The target was a bacterial non-canonical purine NTP pyrophosphatase.

Target sequence: MKIMKYITFATTNQRKINEAKAALADFGITVETKGLEIDEIQSHDPVKIAKFKAAEAFRLTGAPVVITDTSWEFRALNGFPGGYMKDVASWLKPTDFINLLSDYDDKTVSFIESIVYQDENQIKIFSQKYDGLCVNKPRGEGNSIEQVAEFDGFTIAERHDQGGFSHDPKEYVWYQFANWYSKLEK

Starting minibinder: MKIELIDKDVRRKSGYSSEKTFRKYRVVTDDGRRFTVYVETESDVINIFIVDENGRKINGVIIDPDDREGNLLSEIEDLVRNFAEVEDRLR

Computed backbone of the complex, before any changes:
């Protein structure tokens, strides 16, 4: 088996770097990181945002690159807030999310994890959607949305308190990318 | 792997500059697993995704059509194979 592949992961987020390294180690893929200052565009279309971010990372590195993007949806709120959750979660308290849904029976919250690969020949976006529930009491230690977004019986904040789980949804999309990337030379 | 086109729709949405082609496929792997796959095509984006029994997207890829226009069926096959292989690995 050849264990010579690597990626350049354009991020400064240490948690995401750790997730990538853990998942990609199973495929013999080495993660090289590069902190880049990339302006993000504003769009309701997450594909447009992801393509712009990857294109800028590729231009700045001059080499094949990987970036990530996360978006969020409340089903009862017609997909709000999409790619804006970073800002929304910095303004709102955990209970504010609960109150937004108080008049709705549908408490579904989802996040969409995307991995974007770009080289000189292609751009390819791998995405996975995870459905969970907005709970009625905040639990765990984390930012506002992490305390109320429950997946498989635990909020994201609780999962961080417990040191993570082997079934972290974010690992699945990295496996999708890794399996594809391991075959890419053809 | 058997890939069968079972529905096609073409729409022009208000406020958009291009038409969106929407195709629904039934995919059966060699080991008998069944998937419903949708392909959305716009002028500069091909979005290929697997749906659950309620028609909701669970996993997918987005590619640029300019470099890969002749290989849609192979892209559908790659997505489904990749998804199934990862599922097996994580069991």
């Amino acid at each position: 088996m050849k264990i010579m592949k690597y990626i350049t992961f354009a991020t400064t987020n240490q948690r995401k770097i750790n997730e990538a390294k853990a998942a990609l180690a199973d495929f013999g893929i080495t993660v090289e990181t590069k902190g880049l200052e990339i302006d993000e565009i504003q769009s309701h279309d997450p594909v447009k945002i992801a393509k712009f971010k990857a294109a800028e990372a590729f231009r700045l590195t001059g080499a094949p690159v990987v970036i990530t993007d996360t978006s969020w949806e409340f089903r009862a709120l017609n997909g709000f807030p999409g790619g804006y959750m970073k800002d929304v979660a910095s303004w709102l308290k955990p209970t504010d999310f609960i109150n937004l849904l108080s008049d709705y029976d549908d408490k579904t919250v989802s996040f969409i994890e995307s991995i974007v690969y770009q080289d000189e020949n292609q751009i390819k976006i791998f995405s996975q959607k995870y459905d969970g529930l907005c709970v009625n009491k905040p639990r765990g230690e984390g930012n506002s949305i992490e305390q109320v977004a429950e997946f498989d019986g635990f909020t994201i904040a609780e999962r961080h308190d417990q040191g993570g789980f082997s079934h972290d949804p974010k690992e699945y999309v990295w496996y999708q990318f890794a399996n594809w990337y391991s075959k890419l030379e053809k | 792997m058997k890939i069968e086109l079972i529905d096609k729709d073409v729409r022009r949405k208000s406020g958009y500059s291009s038409e969106k082609t929407f195709r629904k496929y039934r995919v059966v792997t060699d080991d008998g697993r069944r998937f419903t796959v949708y392909v959305e095509t716009e002028s500069d984006v091909i979005n290929i995704f697997i749906v659950d029994e309620n028609g909701r997207k669970i996993n997918g890829v987005i590619i640029d059509p300019d470099d890969r226009e002749g290989n849609l069926l192979s892209e559908i096959e790659d997505l489904v194979r990749n998804f199934a292989e990862v599922e097996d690995r994580l069991r």

Every structure and binding outcome here was predicted by computer, and none was tested experimentally.

The first mutant changed Asp7 to Ser in the binder's first strand, and Leu79 to Tyr and Phe83 to Tyr in its helix. Computed binding went up, making this the parent for further edits. Phe83 had rested against the target's Tyr172, whereas Tyr83 only grazed its Gln176 as the binder repositioned. Positions 7 and 79 had no steady contact before or after, so the contacts left the gain unexplained.

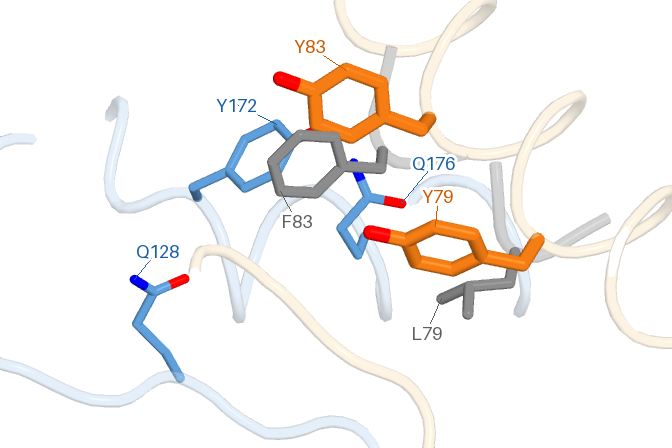
Phe83 to Tyr and Leu79 to Tyr, with old side chains in gray, new ones in orange, and the target's Gln128, Tyr172 and Gln176 in blue. Dashes in these pictures mark polar contacts in a single prediction; the text goes by what most predictions agree on, which may be fewer bonds.

Two loop edits, Lys57 to Ser and Asp67 to Asn, came with Glu85 to Lys in the helix. The result was a large predicted loss. Glu85 had hydrogen-bonded to the target's Asn179 and formed a salt bridge with its Lys183. Lysine gave up both and put two positive charges close together, a likely cost.

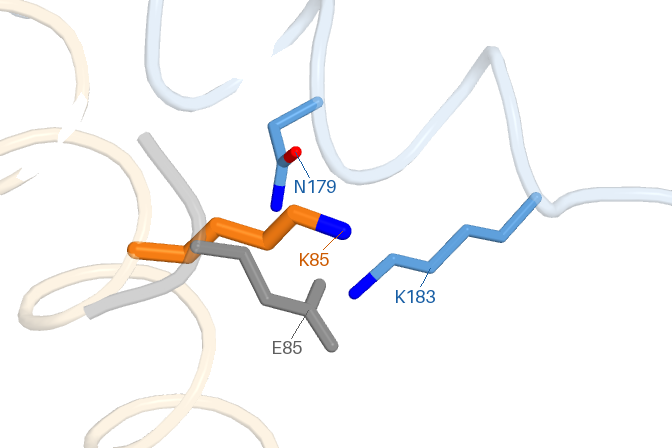
Glu85 to Lys, beside the target's Asn179 and Lys183.

A mutant with three helix edits, Glu75 to Lys, Asn82 to Thr and Arg89 to Val, underperformed badly in silico. Asn82 had hydrogen-bonded to the target's Gln176, Asn179 and Trp180. The shorter, branched threonine merely leaned on Gln176. Val89 still touched the target's Phe27 but lacked arginine's hydrogen bond to the neighboring Asp26 backbone.

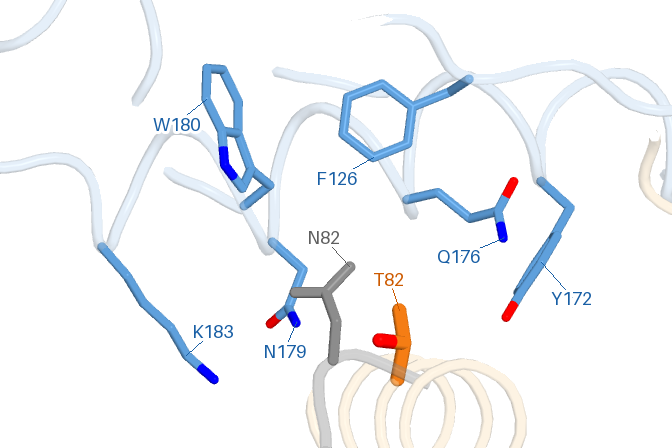
Asn82 to Thr, among target residues including Gln176, Asn179 and Trp180.

With Glu40 to Ala and Ile62 to Asn in strands and Asp44 to Pro in a loop, computed binding fell sharply. The contacts did not show why. Ile62 had no steady partner in this parent, while Asn62 paired backbones with the target's Ile125. Pro44 made only faint contact, and Ala40 none that lasted.

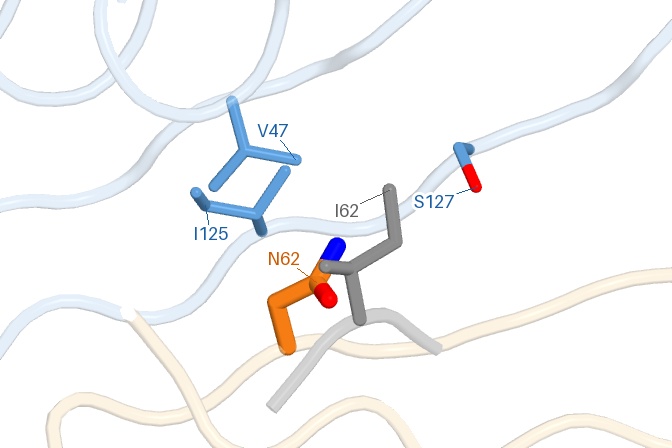
Ile62 to Asn, with the target's Val47, Ile125 and Ser127.

Asp67 to Gln in a loop and Arg89 to Phe near the helix's end brought a predicted gain, and both were kept. Asp67 had been idle at the interface, but the longer, neutral glutamine reached the target's Asn121 and Gln122 and hydrogen-bonded to its Ile123 backbone. Phe89 traded arginine's hydrogen bond for packing against the target's Asp26, Phe27 and Tyr175, a largely aromatic patch that plausibly suited a ring. Either edit could have driven the gain.

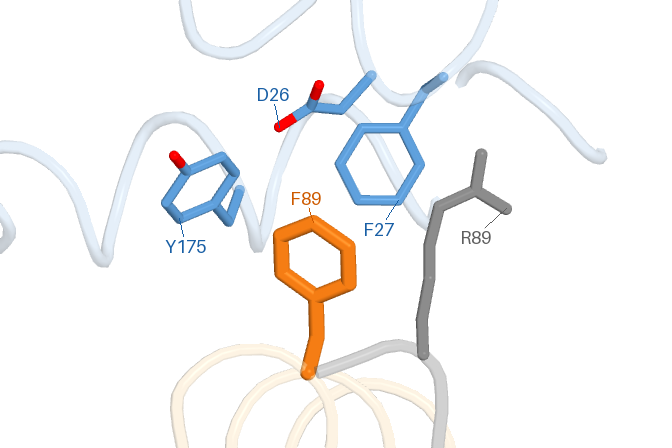
Arg89 to Phe, beside the target's Asp26, Phe27 and Tyr175.

Asn82 to Thr, Glu85 to Asp and Val86 to Ile, all in the helix, made the design much less likely to bind, by the model. Asp85 kept the salt bridge to the target's Lys183, and Ile86 stayed against its Tyr175 and Gln176. Thr82 again lost asparagine's hydrogen bonds, making it the main suspect.

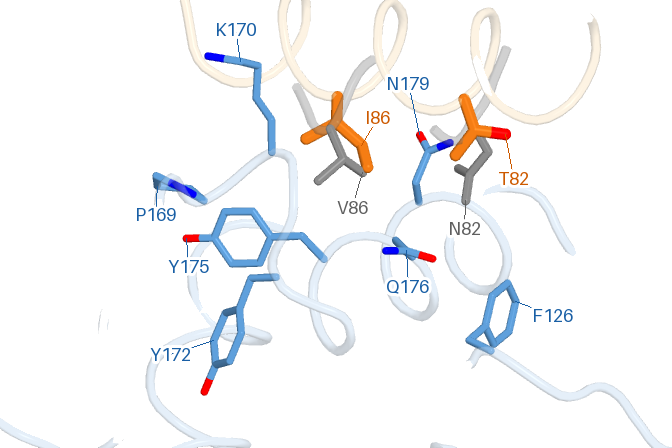
Val86 to Ile and Asn82 to Thr, near the target's Tyr175, Gln176 and Asn179.

The loop edits Asp44 to Glu and Lys57 to Glu lowered computed binding. Glu44 replaced a backbone hydrogen bond to the target's Lys51 with a salt bridge, and Glu57 gained a backbone hydrogen bond to its Gln128. The binder also moved, and these favorable-looking contacts did not account for the loss.

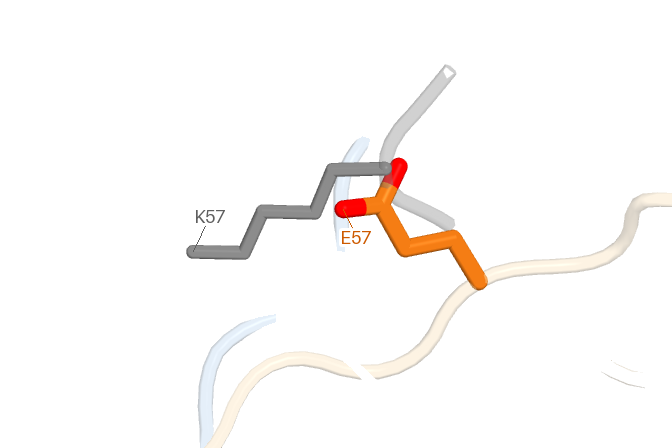
Lys57 to Glu, with the old binder laid onto the new pose and no target residue near enough to draw.

Next came Arg56 to Lys in a loop, with Asn82 to Asp and Leu90 to Arg in the helix. The predicted loss was large, and the model could not place the binder reliably. The parent's contacts suggested two reasons. Aspartate cannot donate hydrogen bonds to the target's backbone as Asn82 did, and arginine put a charge where Leu90 had nestled against the target's Tyr172 and Tyr175.

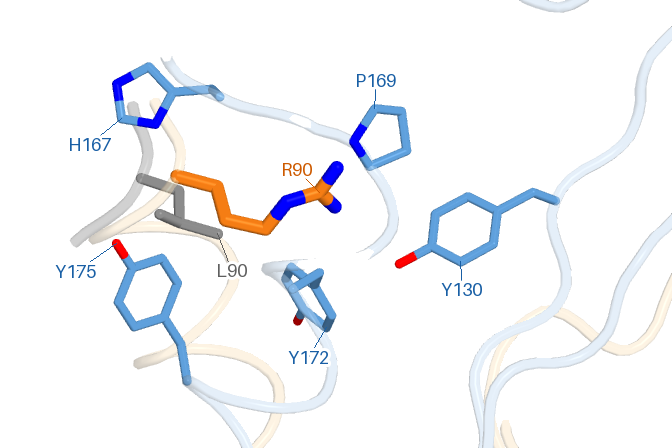
Leu90 to Arg, laid onto the parent's pose near the target's Tyr172 and Tyr175.

The mutant carrying the strand edits Val45 to Ile and Ile63 to Val underperformed in silico. Position 45 remained at the fringe of the interface, while Val63 settled against the target's Lys51 and Ile123, where Ile63 had only brushed the latter. The binder shifted and its Asp44 lost the hydrogen bond to Lys51, but no clear cause emerged.

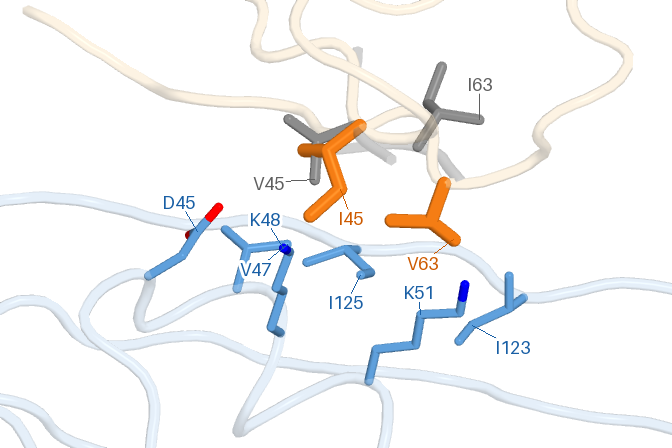
Ile63 to Val and Val45 to Ile near the target's Lys48, Lys51 and Ile123, with the old binder laid onto the new pose.

Computed binding dropped steeply with Asp64 to Asn in a loop and Glu87 to His and Leu90 to Asn in the helix. Neutralizing Asp64 removed a salt bridge to the target's Lys51, and polar Asn90 gave up leucine's packing against its Tyr172 and Tyr175. A new hydrogen bond from His87 to the target's Glu171 apparently could not compensate.

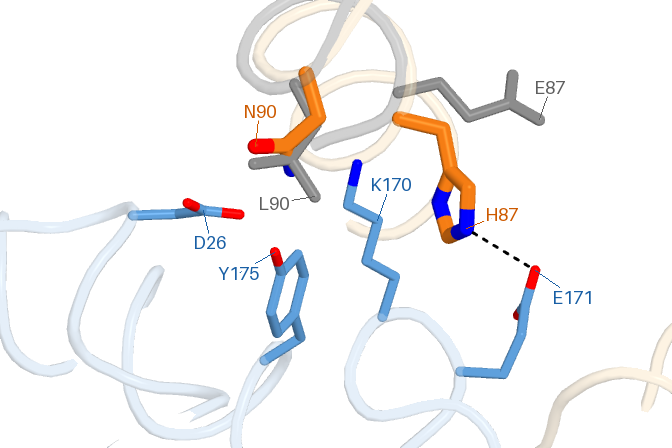
Leu90 to Asn and Glu87 to His near the target's Lys170, Glu171 and Tyr175, with the old binder laid onto the new pose.

Arg56 to Trp, Gly60 to His and Val86 to Met together produced a large predicted loss. Gly60, in the binder's fifth strand, had paired backbones with the target's Ser127. His60 instead lay against the target's Lys124 and Phe126, and the binder's Ile58 lost a backbone hydrogen bond, suggesting that bulk disturbed the strand pairing. Trp56 and Met86 found new target partners in Tyr130 and Phe27, respectively.

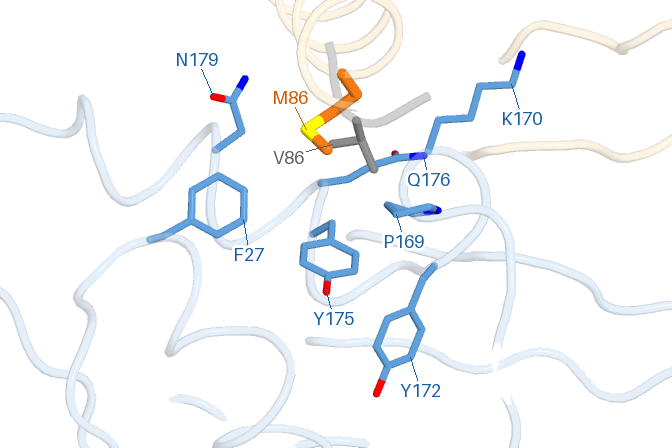
Val86 to Met, among target residues including Phe27, Tyr175 and Gln176.

The model rated a mutant with Gln67 to Asp, Asn82 to Asp and Phe89 to Arg far less likely to bind. Restoring the starting residues at 67 and 89 erased glutamine's contacts and left arginine touching only the target's Phe27. Asp82 gained a salt bridge to the target's Lys183 but surrendered asparagine's hydrogen bonds, probably a poor trade.

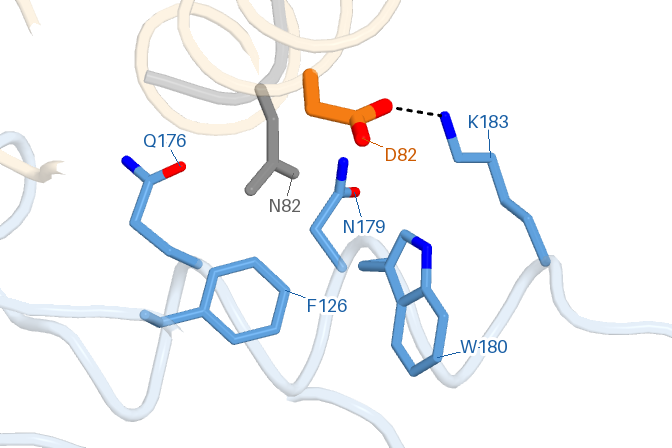
Asn82 to Asp, with the target's Gln176, Asn179, Trp180 and Lys183.

Lys57 to Gln, Ile58 to Val and Leu90 to Ile sent computed binding down. In the fifth strand, Ile58 had made backbone hydrogen bonds to the target's Gln128 and Lys129, while Val58 only skimmed that stretch. Ile90 kept the target's Tyr175 but lost its Tyr172, hinting that shape mattered alongside hydrophobicity.

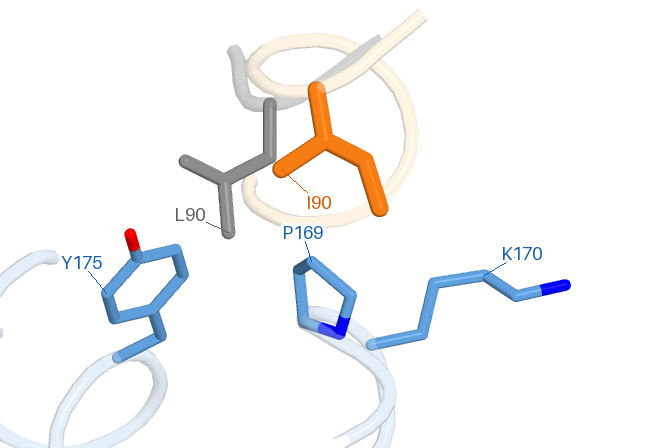
Leu90 to Ile near the target's Pro169, Lys170 and Tyr175, with the old binder laid onto the new pose.

Combining Gly60 to His with the loop edits Asp44 to Met and Arg68 to Asn gave a predicted loss. His60 held a hydrogen bond to the target's Ser127 but lost glycine's backbone-to-backbone pairing, and Met44 lost the hydrogen bond to the target's Lys51. Either could have mattered, while position 68 stayed off the interface.

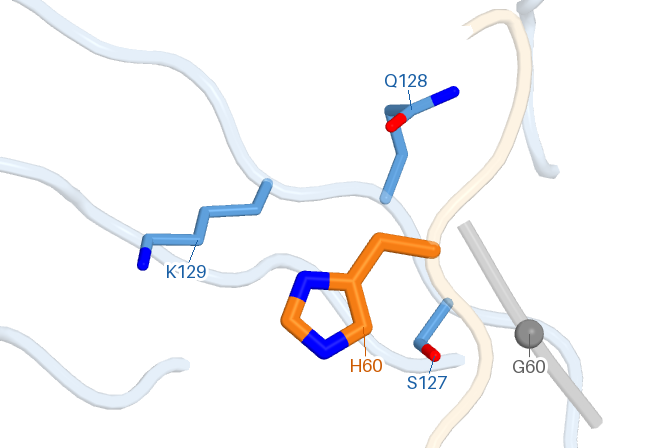
Gly60 to His, alongside the target's Ser127, Gln128 and Lys129.

A mutant bearing Arg56 to Leu, Ile62 to Glu and Asn82 to His fell far behind the parent in silico, with no dependable placement on the target. In this parent, Ile62 had lain against the target's Val47 and Ile125, a nonpolar surface unlikely to welcome a charge. Histidine's ring may also have fitted poorly where Asn82 had made its hydrogen bonds.

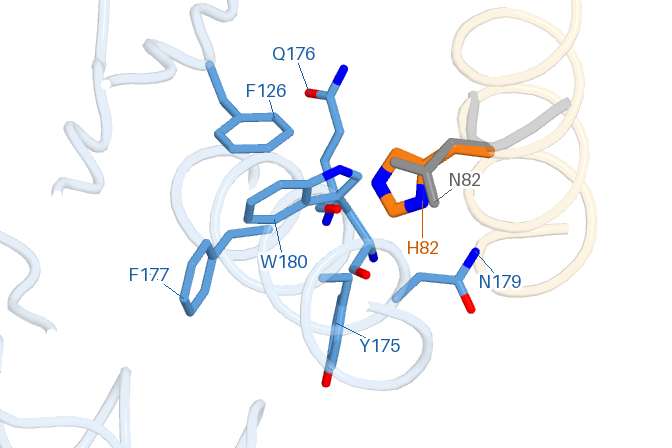
Asn82 to His, laid onto the parent's pose near the target's Gln176, Asn179 and Trp180.

Asn59 to Ala in the fifth strand came with Glu85 to Asp and Glu87 to Leu in the helix. This mutant outperformed the parent in silico and replaced it. Ala59 shed asparagine's hydrogen bonds but still touched the target's Gln128, Asp85 preserved the links to its Asn179 and Lys183, and Leu87 had no steady partner. The binder's Lys57, Gln67 and Tyr79 gained hydrogen bonds, so the benefit may have been indirect.

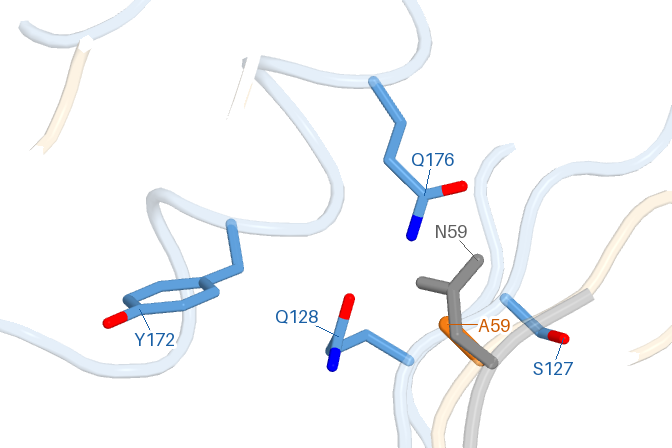
Asn59 to Ala, with the target's Ser127, Gln128, Tyr172 and Gln176.

With Ala59 to Gly, Gly60 to Asp and Phe89 to Asn, the design became less likely to bind, by the model. Asp60 kept the backbone pairing with the target's Ser127, and Gly59 hydrogen-bonded to its Gln128. The likelier cost was at position 89, where asparagine abandoned the aromatic patch that phenylalanine had covered.

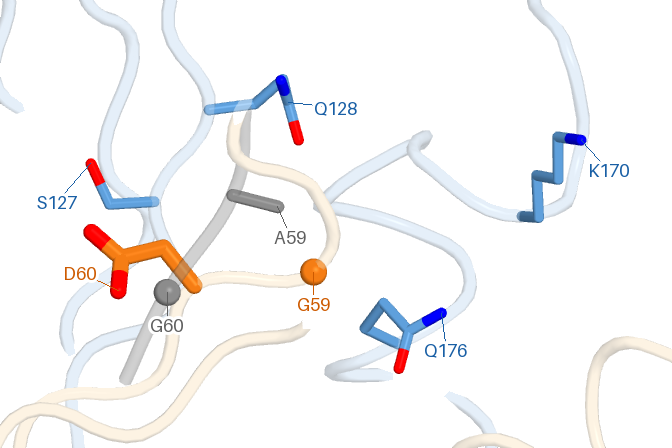
Gly60 to Asp and Ala59 to Gly, near the target's Ser127 and Gln128.

The best design therefore carried Asp7 to Ser, Asn59 to Ala, Asp67 to Gln, Leu79 to Tyr, Phe83 to Tyr, Glu85 to Asp, Glu87 to Leu and Arg89 to Phe. It showed a large predicted gain over the start, with a confidently modelled interface.

Final sequence: MKIELISKDVRRKSGYSSEKTFRKYRVVTDDGRRFTVYVETESDVINIFIVDENGRKIAGVIIDPDQREGNLLSEIEDYVRNYADVLDFLR

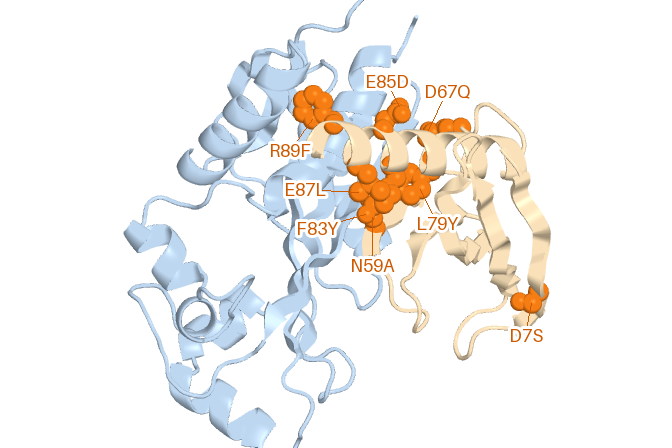
The final complex, with the target in pale blue, the binder in pale orange and side chains that differ from the start as orange spheres.

Against this target, the predictions favor a binder strand, residues 58 to 63, paired with the target's Ile125 to Lys129. They prefer isoleucine at 58, glycine at 60 and a hydrophobic residue at 62, and accept alanine at 59. A glutamine at 67 extends the contact to the target's Asn121 to Ile123.

On the binder's helix, they favor Asn82 for its hydrogen bonds, an acid at 85 facing the target's Lys183, and nonpolar Val86, Phe89 and Leu90 around its Tyr175. They disfavor bulk at 60, polar residues at 62 or 90, a positive charge at 85 and removal of the ring at 89. Edits always came in groups, so each preference is an inference, but the most consistent is to keep Asn82: every mutant that replaced it suffered a large predicted loss.